The target is 4-carboxymuconolactone decarboxylase from Pseudomonadota.

Target sequence: MTFSLHPRAVAVMLLLAASPATAQAQSADERQRRGDGVVKELNNGATQPALERMKEEFPFLADATRGYALGEVWSRSGLDTRTRQLAAVAAFAAMGEPAFMKIHASYALNVGVSEEELKEIVYLTTVTAGFPRAIAASQALSALFAERRALSSGRRPGP

Starting binder: GKQEIIRRLEKLISDIKDEIDGLKINDGDDVDYMNKLGVRLHIAEKALKGLKKGELSVDEAKSTAERVQAAFDFSRDDHEELERRKQ

All structures here are predicted, and every verdict on binding is computed from their interfaces rather than measured.

## Round 1: M34L

Is M34L predicted to favour binding, compared with the starting binder, our first reference?

Result: No, it is strongly unfavourable. Met34, in the binder's second helix, rests against the target's Pro49 and Ala50. Leucine only grazes target Ala46 and Ala50, and the binder shifts, suggesting that this patch suits methionine's longer, flexible chain.

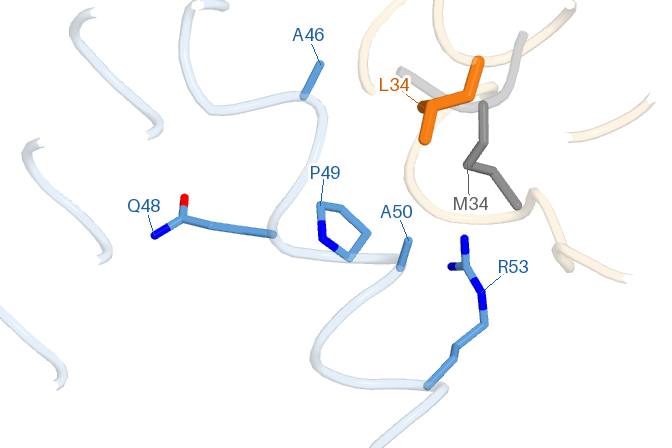
M34L near target Ala46, Pro49 and Ala50, with the old side chain gray, the new one orange and target residues blue. In every panel, a dashed line is a polar contact in that particular model; the text counts only contacts that most of the models share.

## Round 2: H42M

Does H42M give better predicted affinity than the reference?

Result: No, poorer. His42, also in helix 2, lies against the target's loop residues Gly45 and Ala46. Methionine instead meets target Asn43, Asn44 and Asn110, a polar setting for a greasy chain. The binder moves, and its Ile25 and Val31 lose hydrophobic contacts, which may explain the decline.

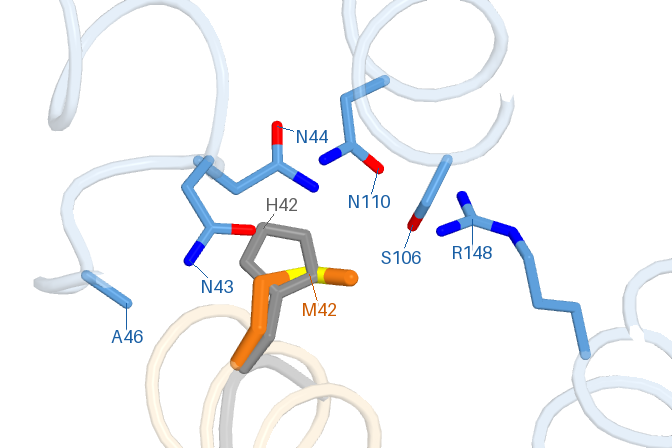
H42M near target Asn43, Asn44, Ala46 and Asn110, with the old binder laid onto the new pose.

## Round 3: K36S

Would K36S be expected to mature affinity?

Result: Yes, it improves predicted affinity and becomes the reference. Lys36 in helix 2 forms a salt bridge with target Glu147 but sits near the target's positive Lys102. Serine only brushes Glu147, while binder Arg67 and Asp73 gain contacts. Shedding repulsion and bulk may be worth more than the bridge.

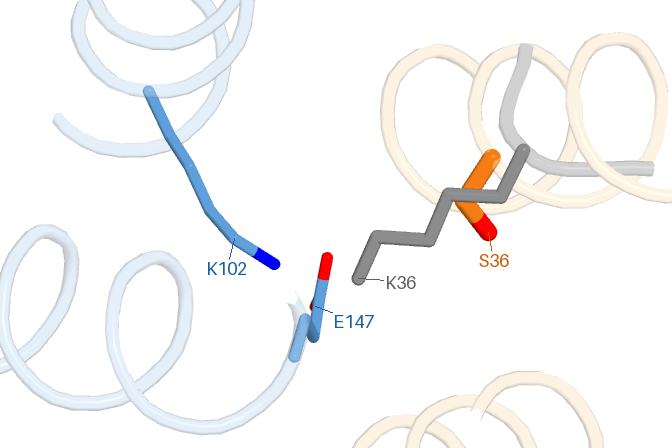
K36S beside target Lys102 and Glu147.

## Round 4: S75T

Is S75T a favourable change for predicted binding?

Result: It is neutral, and serine stays. In helix 3, threonine's extra methyl group turns a glancing contact with target Glu147 into a fuller one. Binder Arg40, however, loses its contacts with target Glu147 and Leu151, perhaps cancelling any gain.

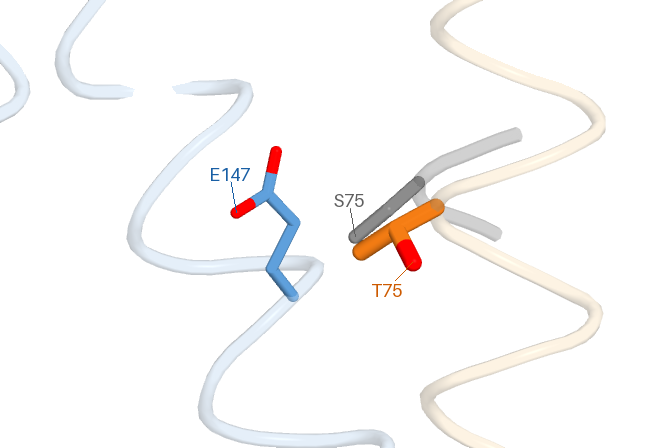
S75T beside target Glu147.

## Round 5: D32Q

Does D32Q improve on the reference's modelled affinity?

Result: No, it is about equal, so aspartate remains. Asp32 in helix 2 touches target Ile103 and pairs with Lys102, but lies near the like-charged Glu147. Glutamine gives up both attraction and repulsion and adds contact with target Ala99, while binder Asp78 takes over the bridge. The exchange appears even.

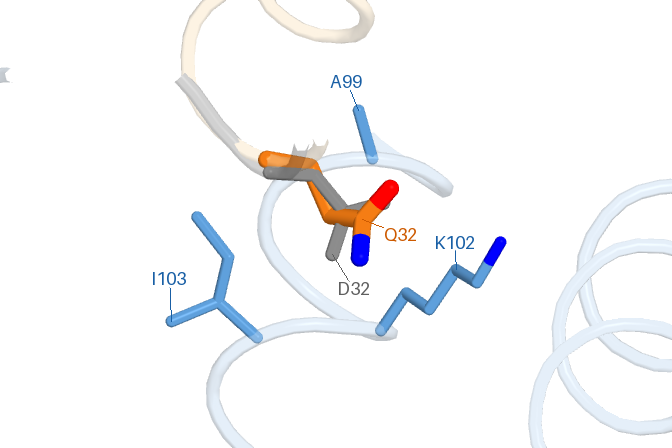
D32Q among target Ala99, Lys102 and Ile103.

## Round 6: R67T

Would R67T count as affinity maturation in the model?

Result: No, it sharply erodes predicted affinity. Arg67 extends from helix 3 along target Leu151, Ser152 and Gly154. The much shorter threonine misses Ser152, and binder Arg40 and Ala70 lose contacts too. Reach may be part of what this site needs.

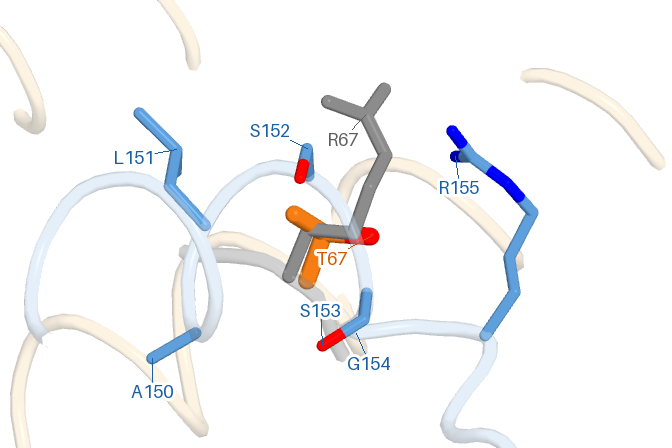
R67T alongside target Leu151, Ser152 and Gly154.

## Round 7: L23E

Is L23E expected to favour binding?

Result: No, it is unfavourable. Leu23, in a binder loop, hydrogen-bonds to target Arg53 through its backbone, and glutamate keeps that bond. A few contacts even appear elsewhere, so the interface does not explain the loss.

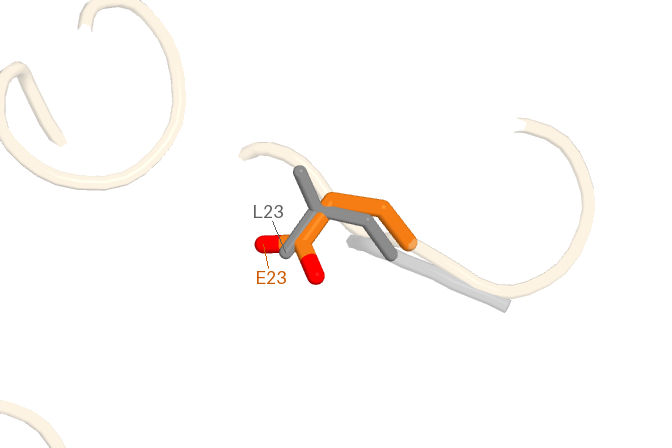
L23E, with no target residue close enough to draw.

## Round 8: F74S

Does F74S give better computed affinity than the reference?

Result: No, far poorer. From helix 3, Phe74 spreads its ring across target Ala143, Ala146, Glu147 and Pro157. With serine, the binder cannot be placed reliably, so its contacts are unknown. Presumably a small polar group cannot replace this broad hydrophobic anchor.

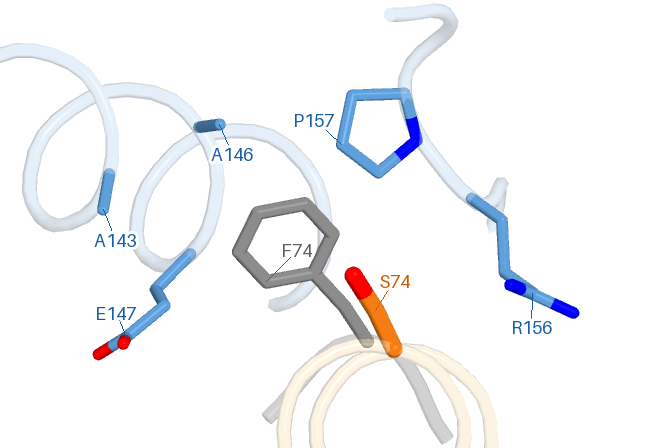
F74S near target Ala143, Ala146, Glu147 and Pro157, with the variant laid onto the earlier pose.

## Round 9: R40F

Would R40F be expected to mature affinity?

Result: Yes, it raises predicted affinity and joins K36S in the reference. Arg40 in helix 2 forms a salt bridge with target Glu147 and touches Leu151. Phenylalanine lies against both, while binder Ser36 gains a hydrogen bond to Glu147 and binder His42 gains one to the backbone of target Asn44. A nonpolar ring seems to suit this surface better than a charge.

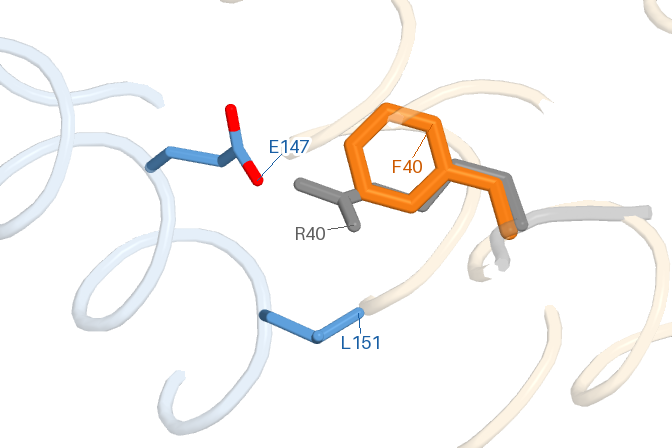
R40F against target Glu147 and Leu151.

## Round 10: F40W

Is F40W a favourable change for predicted binding?

Result: It neither helps nor harms, so phenylalanine stays. Tryptophan covers the same target residues, Glu147 and Leu151. Binder Ala70 gains a contact and His42 loses its hydrogen bond. Either ring apparently serves, with no reward for extra size.

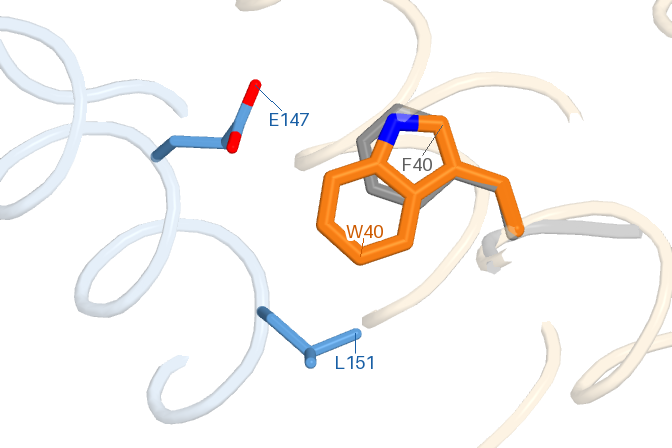
F40W against target Glu147 and Leu151.

## Round 11: A71E

Does A71E improve on the reference's modelled affinity?

Result: No, it is poorer. Ala71 in helix 3 sits against target Leu151. Glutamate keeps that contact and forms a salt bridge with target Arg156, but also presses against the negative Glu147, and binder Arg67 slips off Leu151. Repulsion and crowding probably outweigh the new bridge.

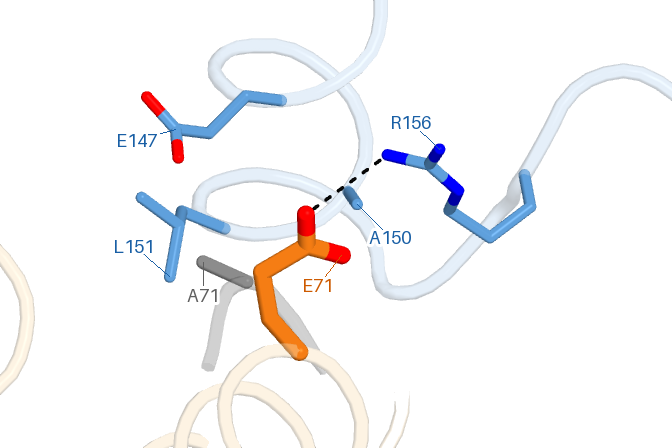
A71E among target Glu147, Leu151 and Arg156.

## Round 12: V39N

Would V39N count as affinity maturation in the model?

Result: No, predicted affinity stays flat, and valine is kept. Val39 in helix 2 only skims target Asn43 and Ala46. Asparagine hydrogen-bonds to Asn43, but binder Ile20, Phe40 and His42 give up contacts. An added hydrogen bond need not bring a net gain.

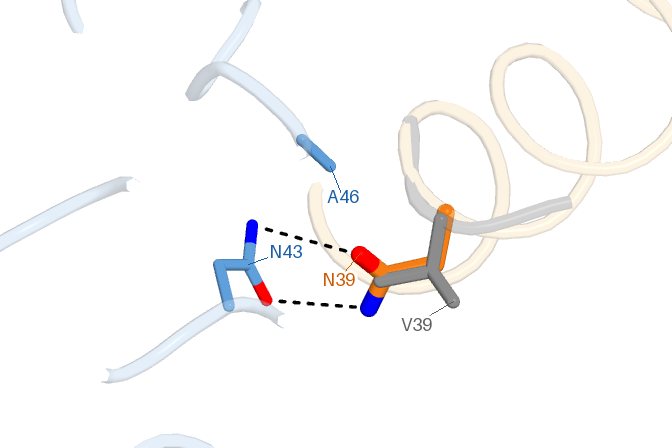
V39N near target Asn43 and Ala46.

## Round 13: N35L

Is N35L expected to favour binding?

Result: No, it is very unfavourable. Asn35 in helix 2 hydrogen-bonds to target Asn43 and touches Gln48. Leucine keeps Gln48 and reaches target Ile103 and Tyr107, but cannot make the bond. The losses elsewhere match those tolerated with V39N, which points to the missing amide as the likely cause.

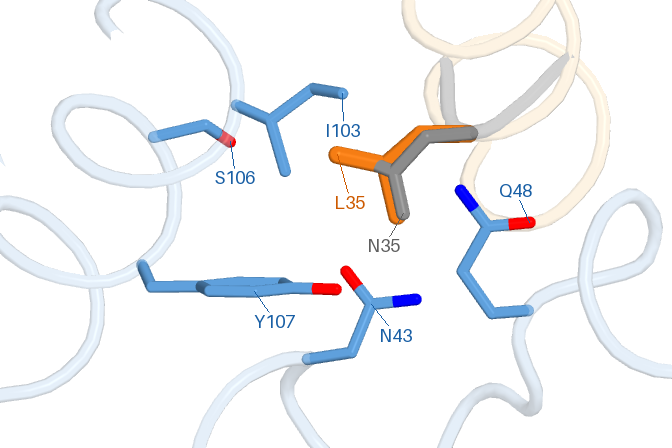
N35L among target Asn43, Gln48, Ile103 and Tyr107.

## Round 14: K24E

Does K24E give better computed affinity than the reference?

Result: No, about the same, and lysine stays. Neither side chain at this loop position makes lasting contact with the target. The contact of binder Phe40 with target Leu151 and the hydrogen bond of binder His42 both disappear without evident cost, so neither alone is likely to explain the gain from R40F.

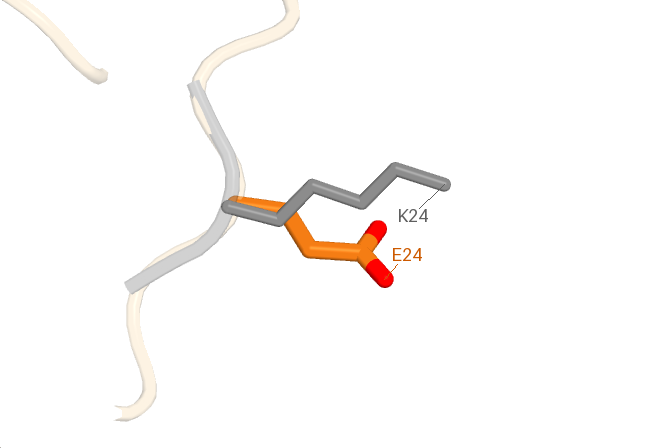
K24E, with no target residue near enough to show.

## Round 15: R67Y

Would R67Y be expected to mature affinity?

Result: No, predicted affinity falls steeply. In this reference, Arg67 also hydrogen-bonds to the backbone of target Leu151. Tyrosine touches Leu151 and Gly154 but loses that bond. Like threonine, it misses target Ser152 and separates binder Ala70 from target Arg155. Size alone seems insufficient without arginine's flexibility and polar tip.

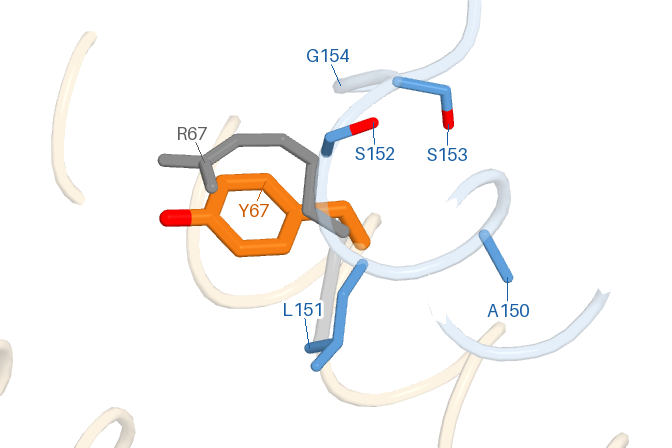
R67Y alongside target Leu151, Ser152 and Gly154.

## Round 16: D32A

Is D32A a favourable change for predicted binding?

Result: It is neutral, and the reference stands. Alanine still touches target Ala99 and Ile103 but loses Lys102, salt bridge included. Together with D32Q, this suggests that the aspartate's charge contributes little overall.

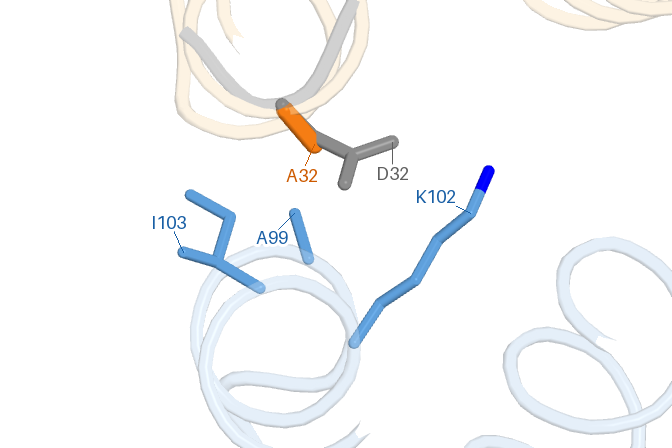
D32A near target Ala99, Lys102 and Ile103.

## Round 17: D73E

Does D73E improve on the reference's modelled affinity?

Result: No, it is about equal, so aspartate stays. Asp73 in helix 3 touches target Arg156, and the longer glutamate adds a salt bridge to it, while binder Phe40 loses contact with target Leu151. Binder Asp77 already pairs with Arg156, so a second partner may add little.

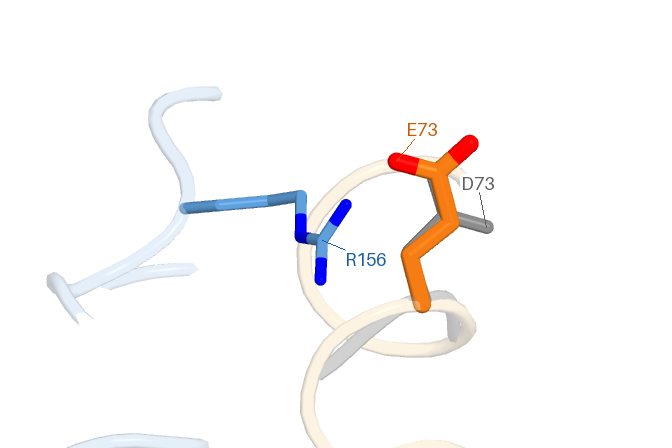
D73E beside target Arg156.

## What the predictions favour

The best design carries K36S+R40F. Its interface is modelled with confidence, and its predicted binding is far better than that of the starting binder.

Final binder: GKQEIIRRLEKLISDIKDEIDGLKINDGDDVDYMNSLGVFLHIAEKALKGLKKGELSVDEAKSTAERVQAAFDFSRDDHEELERRKQ

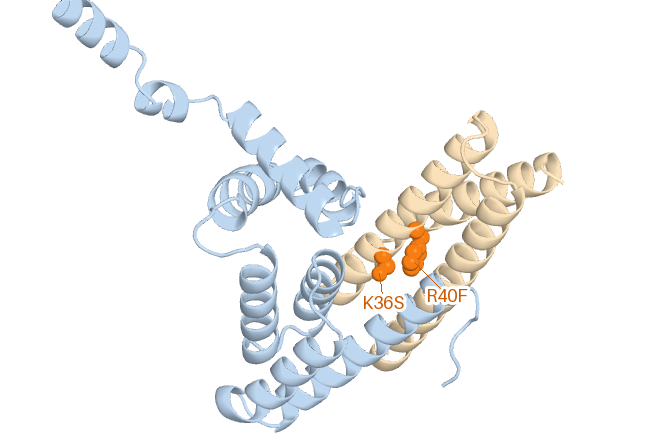
The final complex, with the target pale blue, the binder pale orange and the side chains changed by K36S+R40F as orange spheres.

The predictions favour an interface carried by the binder's second and third helices. Helix 2 needs flexible Met34 against target Pro49 and Ala50, the amide of Asn35 bonded to target Asn43, and His42 beside target Gly45 and Ala46. Near target Glu147, small, polar serine is preferred at binder position 36 and an aromatic ring at 40, although each replaces a salt bridge.

Helix 3 needs the broad ring of Phe74 over target Ala143, Ala146 and Pro157, and long, polar Arg67 along target Leu151 and Ser152. Binder positions 24, 32, 39, 73 and 75 tolerate the alternatives tried.

The models argue against glutamate at binder positions 23 and 71, a positive charge at 36 near target Lys102, and trading the hydrogen bond of Asn35 for hydrophobic contact. In these predictions, fit and neighbouring charges appear to matter more than adding salt bridges.